# Reshaping a minibinder against a bacterial DUF2203 protein

The target is a bacterial DUF2203 domain-containing protein.

Target sequence: MPRIFTLDEATTLLPRLREIMREMQEKRPALDHLREELLEMARTASGNGRLHEEGLRRKRREARTLAARLNALLAEVNGLGCELKGLEEGLIDFPAEREGRTIYLCWKLGEERIAYWHELDTGFAGRQPL

Starting binder: DDDDEDAAAIVDTLIDLLEETPFDINNIRQLKVFKDGLKELLDEFDFSDDLRERAEEMIEELEEEIEEEERRR

Modelled complex:
Amino acid sequence: MPRIFTLDEATTLLPRLREIMREMQEKRPALDHLREELLEMARTASGNGRLHEEGLRRKRREARTLAARLNALLAEVNGLGCELKGLEEGLIDFPAEREGRTIYLCWKLGEERIAYWHELDTGFAGRQPL
Amino acid sequence: DDDDEDAAAIVDTLIDLLEETPFDINNIRQLKVFKDGLKELLDEFDFSDDLRERAEEMIEELEEEIEEEERRR
Repeated sequence: MPRIFTLDEATTLLPRLREIMREMQEKRPALDHLREELLEMARTASGNGRLHEEGLRRKRREARTLAARLNALLAEVNGLGCELKGLEEGLIDFPAEREGRTIYLCWKLGEERIAYWHELDTGFAGRQPL
Repeated sequence: DDDDEDAAAIVDTLIDLLEETPFDINNIRQLKVFKDGLKELLDEFDFSDDLRERAEEMIEELEEEIEEEERRR
């Protein structure tokens, strides 16, 4: 069931969300790097299969470990009722009610508190002060 | 040939990894890197019909996600 937050409820989650977002921001680039290395390996495929097979198995294992951790962290964000809107930017939206309609409370990693909101369809660029 | 077979194994692995990672935590730059990379590899190597179909389906999914992200801006 979708969760509707008060400002206080959303604010209580920020310490845990900071931890989650920092870990995701650390691990996402590592996964990107491994997948980009796989692209380069494929482009330069040389028929030296034994070395590529060992390297491929290692990279696959490392990438799967990172992906699994990232998926678990995303699942925790979603399980709290929050919506990750941009990992690199550090954007989290909290469904809330304002003047009888559903809106998003908007928070960006690095901001001390939740101080903005936006309509469901306007995103971060359209956010307004509370 | 052996180059095609080595490339195919790597491409198969890359597609597995892309399928295992939700697109909503990727940024649009990364989606384009994988889309363009897969297209280039399909042009460069002779892959089986099955792998070509798999890669083309992934390219289509990446294109759809890129379009969705661009509409949000």

Every structure and effect described here comes from computational prediction, and none from measurement.

## Helix 1 and the charged contacts

Step 1 makes the binder swaps p.Asp6Glu and p.Gln30Lys, and computed binding holds level. The longer Glu6 reaches the backbone of target Ser46, which Asp6 only grazed. In helix 2, Lys30 turns a hydrogen bond with target Glu36 into a salt bridge. Despite these contacts, the starting design remains the baseline.

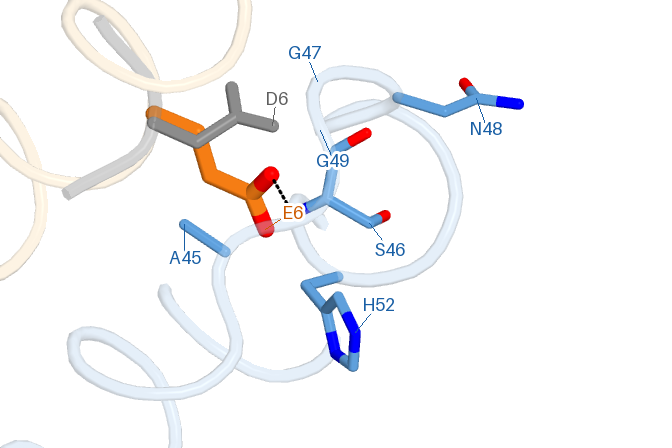
The p.Asp6Glu swap beside target Ala45 through Gly49 and His52, with the old side chain gray, the new one orange and target residues blue. These views use one predicted model apiece and draw its polar contacts as dashes; the text follows the consensus of the predictions, so the two can differ.

Step 2 pairs p.Glu20Tyr with p.Leu41Ala and ranks worse. Tyr20 gives up a salt bridge to lie against target Arg64, Ala67 and Ala68. Ala41, in helix 2, is too short to cover target Ala42 and Arg43 as leucine did. Either change could be responsible, and both are dropped.

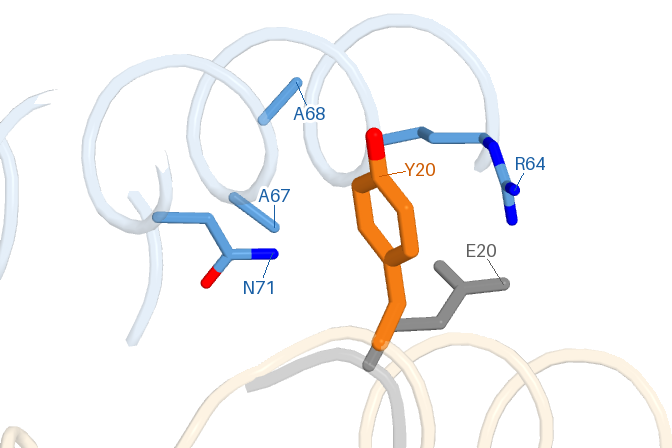
The p.Glu20Tyr swap with target Arg64, Ala67, Ala68 and Asn71.

In step 3, p.Asp6Glu joins p.Leu17Ser, and computed binding goes up. Glu6 rests on target Ala45. Leu17 lay against target Arg35, Ala63 and Arg64, whereas the small, polar Ser17 hydrogen-bonds to Arg35 through both side chain and backbone. Binder Thr13 and Leu14 also gain contact with target Leu38. Step 1 hints that serine matters more, though neither swap is tested alone. Both enter the baseline.

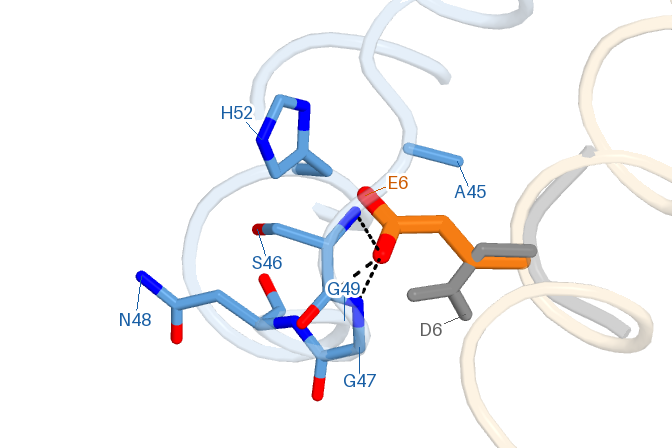
The p.Asp6Glu swap near target Ala45, Ser46, Gly47 and His52.

Step 4 tries p.Glu6Met and p.Ser17Arg, with a strongly negative predicted effect. Met6 leaves target Ala45 for His52 and Leu56. Arg17 loses serine's side-chain hydrogen bond and brings a positive charge close to target Arg64, while binder Glu20 loses its salt bridge there. Repulsion is a plausible contributor, and the baseline stands.

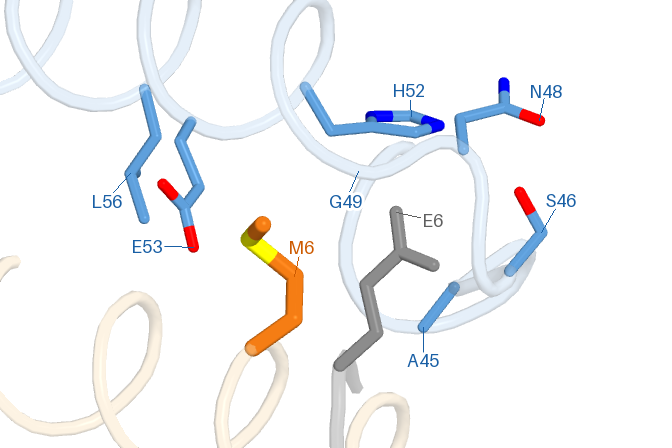
The p.Glu6Met swap with target Ala45, His52, Glu53 and Leu56.

Step 5 combines p.Asp2Pro, p.Ala9Glu and p.Ile10Thr, and computed binding goes down. Pro2 loses a faint contact with target Gly47. Glu9 forms a salt bridge with target Arg60, and Thr10 hydrogen-bonds to the same arginine but gives up isoleucine's contacts with target Met41 and Leu56. Binder Glu6 moves from target Ala45 toward the like-charged Glu53, suggesting that the start of the helix has shifted. Nothing is kept.

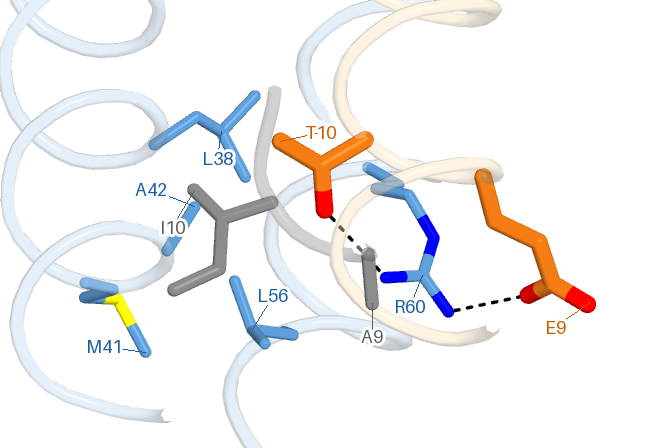
The p.Ile10Thr and p.Ala9Glu swaps with target Leu38, Met41, Ala42, Leu56 and Arg60.

## The loop and the helices beside it

With p.Asp16Trp, p.Thr21Trp and p.Asn27Asp, step 6 ranks below the baseline and is set aside. Trp16 replaces a salt bridge to target Arg60 with surface contact. In the loop, Trp21 reaches target Met24, Leu31, Leu70 and Leu74 but loses threonine's hydrogen bond to Arg35, and Asp27 sits near the like-charged target Glu88. The added hydrophobic contact apparently cannot offset the polar costs.

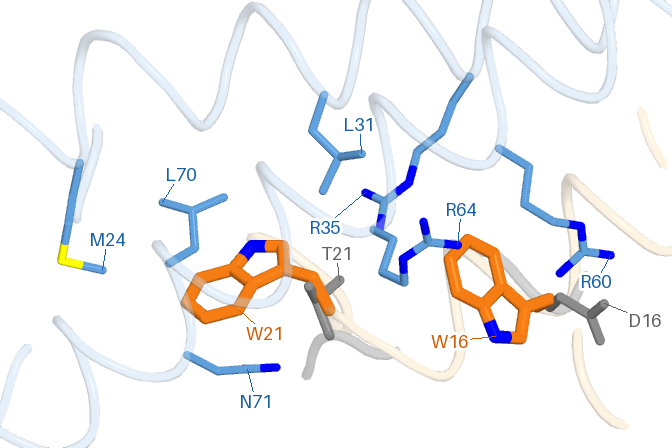
The p.Thr21Trp and p.Asp16Trp swaps with target Met24, Leu31, Arg35, Arg60, Arg64, Leu70 and Asn71.

The predicted effect of step 7, p.Ile10Thr with p.Ile25Leu, is negative. Leu25 nestles against target Met24, Leu74 and Leu87, where Ile25 only brushed Leu84. Thr10, however, again turns to target Arg60, losing Met41, Ala42 and Leu56, and binder Asp3 lets go of target Ser46 and Gly47. The rearrangement resembles step 5 and may explain the decline. The baseline is unchanged.

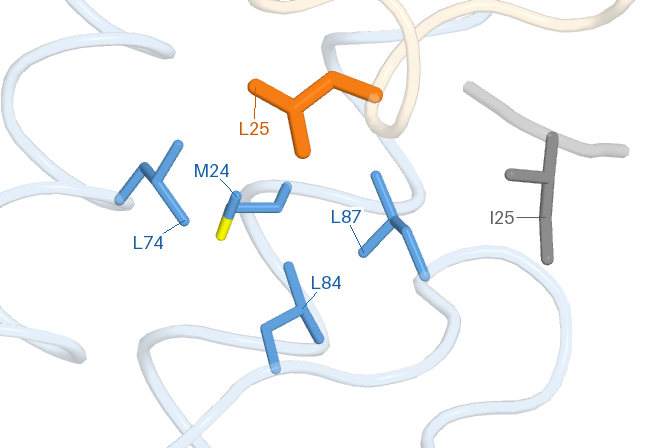
The p.Ile25Leu swap near target Met24, Leu74, Leu84 and Leu87, with the old binder laid onto the new pose.

Step 8 introduces p.Leu14Met, p.Ser17Met and p.Thr21Asn, and computed binding falls sharply. Met14 keeps target Leu38 and Leu39 but loses Arg35. Met17 touches that arginine without hydrogen-bonding to it, and Asn21 retains only target Ala67. All three swaps loosen the hold on Arg35, a likely reason for the fall, and all are discarded.

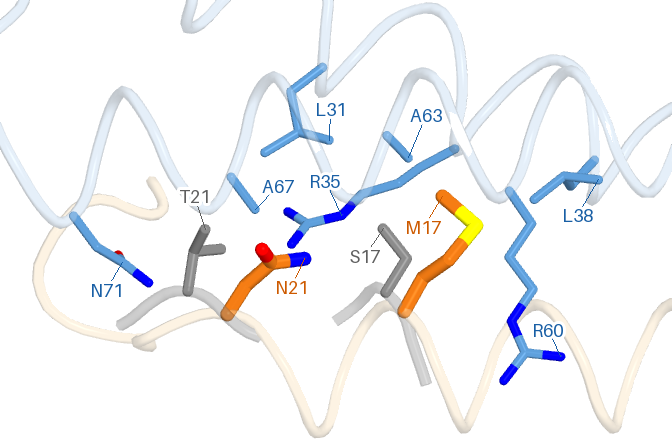
The p.Thr21Asn and p.Ser17Met swaps with target Leu31, Arg35, Leu38, Ala63 and Ala67.

Step 9, carrying p.Glu20Phe and p.Glu40Val, ranks far worse. Phe20 loses both the salt bridge to target Arg64 and the backbone hydrogen bond to Asn71, making little contact in return. Val40, in helix 2, cannot pair with target Arg43 as glutamate did. Stripping polar contacts from both helices probably costs too much, and the baseline keeps both glutamates.

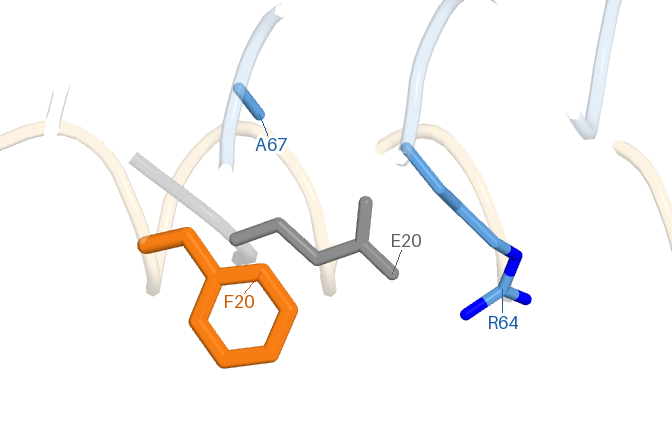
The p.Glu20Phe swap beside target Arg64 and Ala67.

For p.Glu20Arg and p.Ile25Val in step 10, the predicted effect is neutral, so neither is adopted. Arg20 faces the like charge of target Arg64 but keeps its backbone bond to Asn71. Binder Asp16 takes over the pairing with Arg64, and binder Asp12 pairs with target Arg60, perhaps compensating. Val25 gains contact with target Met24 and Leu74.

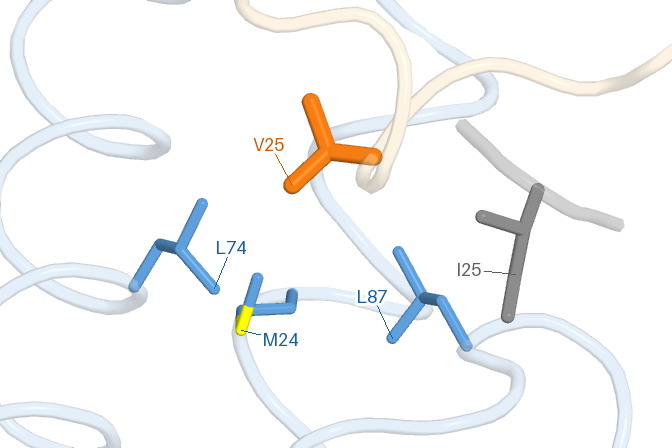
The p.Ile25Val swap near target Met24, Leu74 and Leu87, with the old binder laid onto the new pose.

Step 11 makes p.Glu20Asp and p.Ile25Phe and ranks about even with the baseline, which stays. The shorter Asp20 misses target Arg64 while preserving the backbone bond to Asn71. Phe25 spreads across target Leu74, Leu84 and Leu87. The Glu20 salt bridge seems dispensable, at least when position 25 adds hydrophobic contact.

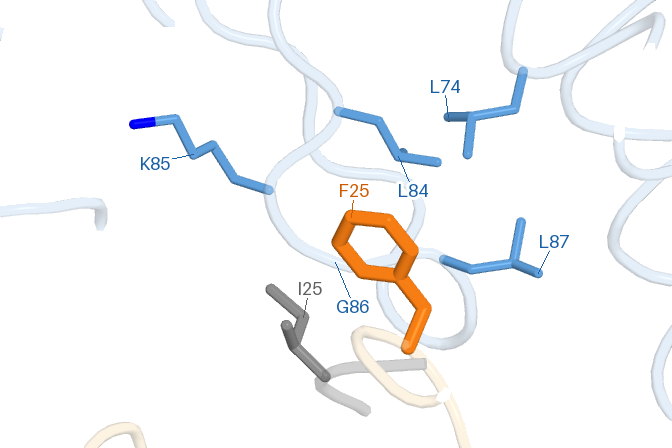
The p.Ile25Phe swap with target Leu74 and Leu84 through Leu87.

Step 12 brings in p.Thr13Val, p.Asn26Leu and p.Asn27Thr, and the predicted effect is positive. Val13 touches target Leu38, Leu56 and Arg60 as threonine did, but a methyl replaces the hydroxyl, which should suit the leucines. Leu26 leans on target Arg28, where asparagine had no lasting partner, and Thr27 firms up a faint contact with target Glu88. The credit cannot be divided, and all three join the baseline.

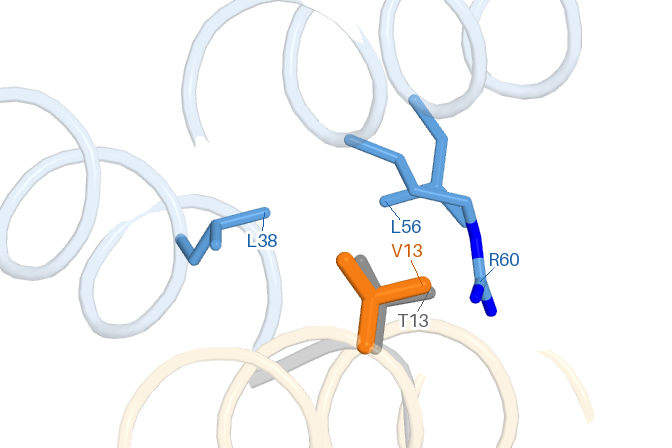
The p.Thr13Val swap with target Leu38, Leu56 and Arg60.

## The helical faces and their edges

Computed binding is essentially unchanged by p.Asp3Ala, p.Ile10Thr and p.Gln30Lys in step 13, and they are not kept. Ala3 loses the hydrogen bond to the backbone of target Gly47, and Lys30 again pairs with target Glu36. This time Thr10 preserves isoleucine's hydrophobic contacts and hydrogen-bonds to target His52. Threonine may be tolerable when it stays in this patch instead of turning to Arg60.

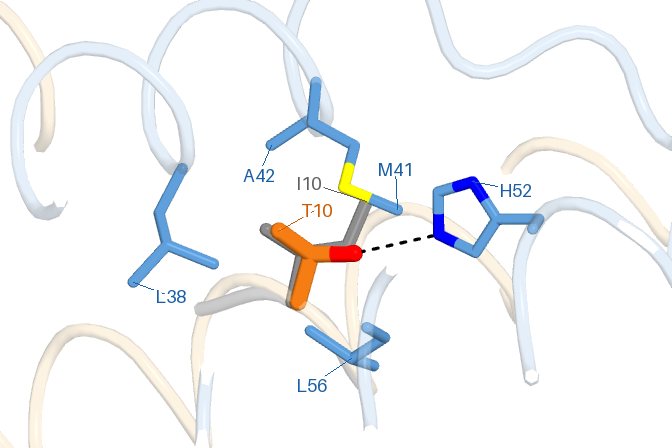
The p.Ile10Thr swap with target Leu38, Met41, Ala42, His52 and Leu56.

In step 14, p.Ala9Glu and p.Thr21His send computed binding far down. Glu9, like alanine, only skims target Leu56. His21 still hydrogen-bonds to target Arg35 but loses threonine's contact with Ala67. These modest changes do not explain so large a drop, and the baseline stands.

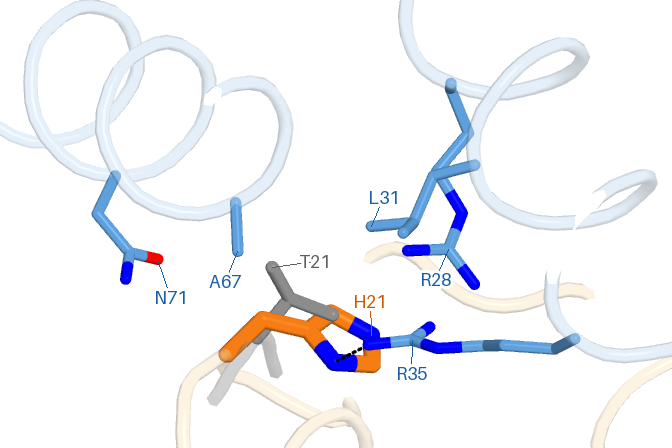
The p.Thr21His swap with target Arg28, Leu31, Arg35, Ala67 and Asn71.

Step 15 groups p.Asp3Ala, p.Ile10Thr and p.Val13Ala, with no clear predicted effect. Ala3 again loses the bond to target Gly47. Thr10 stays against target Leu38, Met41 and Ala42 but releases Leu56, and Ala13 reaches only target Arg60. The patch apparently tolerates smaller side chains, though the baseline is retained.

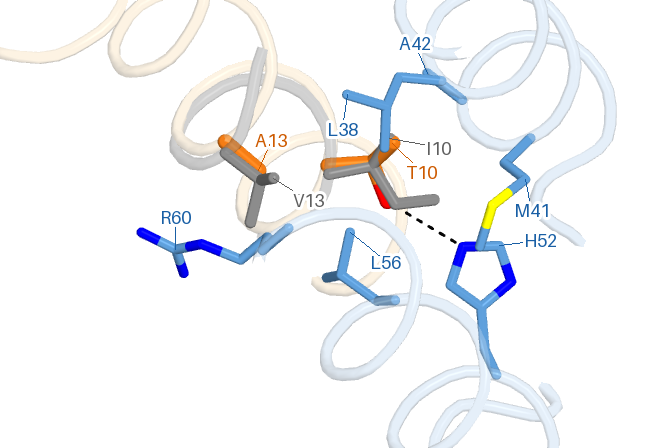
The p.Ile10Thr and p.Val13Ala swaps with target Leu38, Met41, Ala42, His52, Leu56 and Arg60.

With p.Val11Thr, p.Val13Ala and p.Glu20Asp, step 16 ranks much the same and is not carried forward. Position 11 remains at the fringe of target Ala42. Ala13 gives up target Leu38 and Leu56, and Asp20 loses target Arg64 while holding Asn71. The salt bridge again looks optional, now without a swap at position 25.

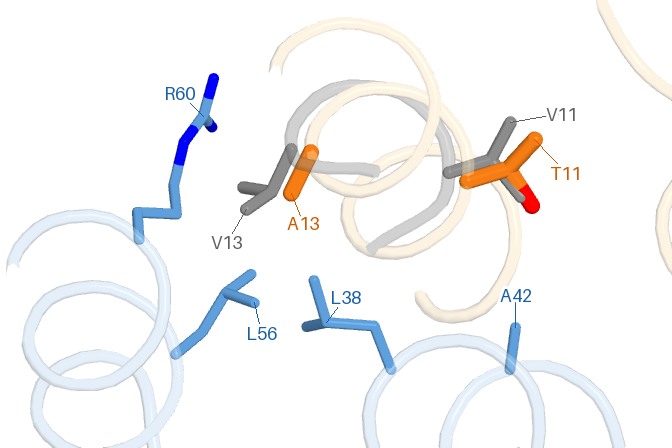
The p.Val13Ala and p.Val11Thr swaps with target Leu38, Ala42, Leu56 and Arg60.

Step 17 couples p.Ala9Glu with p.Val13Ala, leaving computed binding steady and the baseline in place. Glu9 now lies against target Leu56, which Ala13 vacates along with Leu38. Since Glu9 is tolerated here, His21 becomes the likelier cause of the drop in step 14.

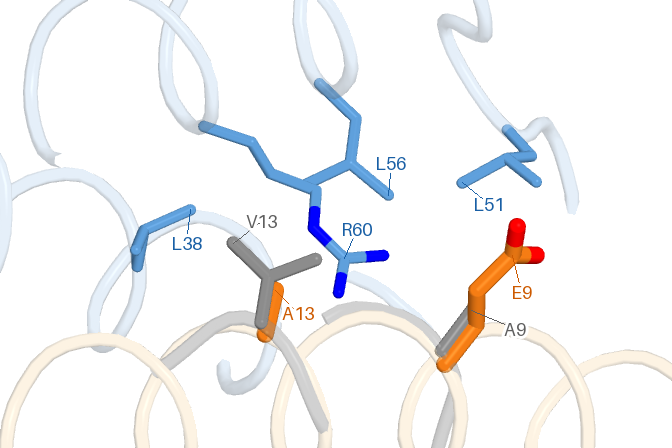
The p.Val13Ala and p.Ala9Glu swaps with target Leu38, Leu51, Leu56 and Arg60.

Step 18 applies p.Leu18Lys, p.Val33Phe and p.Leu38Glu, and the predicted effect is strongly negative. Lys18 mostly loses leucine's contact with target Arg35, whose charge it shares. In helix 2, Phe33 gains contact with target Glu36 and Leu39. Binder position 38 hardly meets the target before or after, so a charge there may instead disturb the binder's own core. The swaps are dropped.

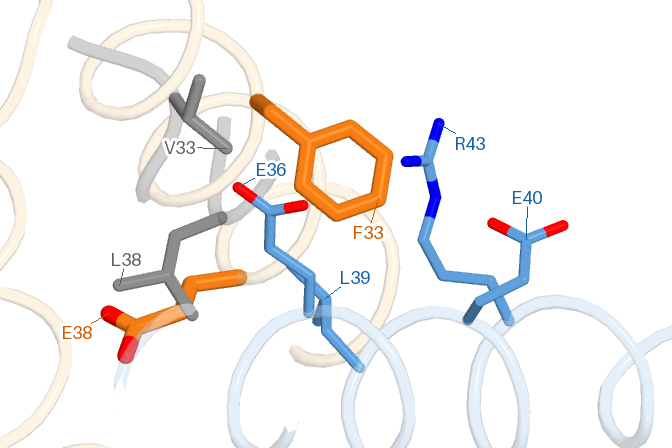
The p.Val33Phe and p.Leu38Glu swaps with target Glu36, Leu39, Glu40 and Arg43.

## The whole interface

The best design is the baseline from step 12, carrying p.Asp6Glu, p.Thr13Val, p.Leu17Ser, p.Asn26Leu and p.Asn27Thr. It ranks better than the start, and its interface is predicted with confidence.

Final binder: DDDDEEAAAIVDVLIDSLEETPFDILTIRQLKVFKDGLKELLDEFDFSDDLRERAEEMIEELEEEIEEEERRR

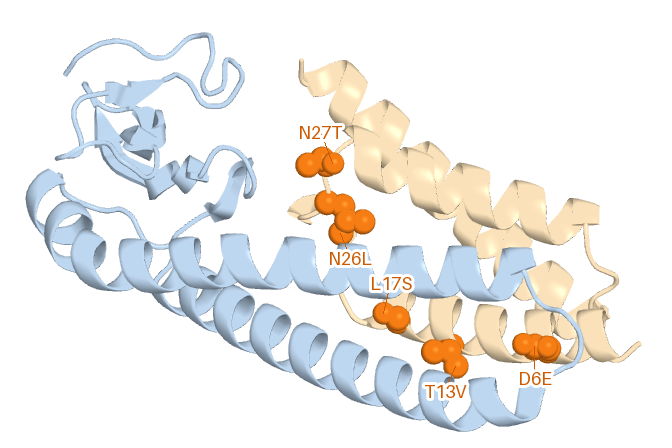
The final complex, with the target pale blue, the binder pale orange and side chains that differ from the start as orange spheres.

The predictions favor a binder built around target Arg35, with small hydroxyl side chains, Ser17 and Thr21, to hydrogen-bond to it, and Leu14, Leu18 and Phe34 to flank it. Every step that replaces Ser17 or Thr21 with something larger ranks worse, although always alongside other swaps.

The target's Leu38, Met41, Ala42 and Leu56 suit compact nonpolar residues such as binder Ile10 and Val13. Alanine is tolerated at 13, while threonine at 10 depends on context. Binder Leu41 and Phe45 extend the contact over target Ala42, and in the loop, Ile25, Leu26 and Thr27 together cover target Arg28, Leu74 and Glu88.

Around these contacts, the favored design uses acids: Asp3 and Glu6 against the target's Ser46 to Asn48 backbone, Asp16 against target Arg60, and Glu40 against target Arg43. Position 20 accepts glutamate, aspartate or arginine, each keeping the backbone bond to target Asn71. The predictions argue against designs with aromatics at 20, positive charges at 17 or 18, or a charge at binder position 38, and they give no reason to trade the hydrogen bonds to target Arg35 for extra bulk.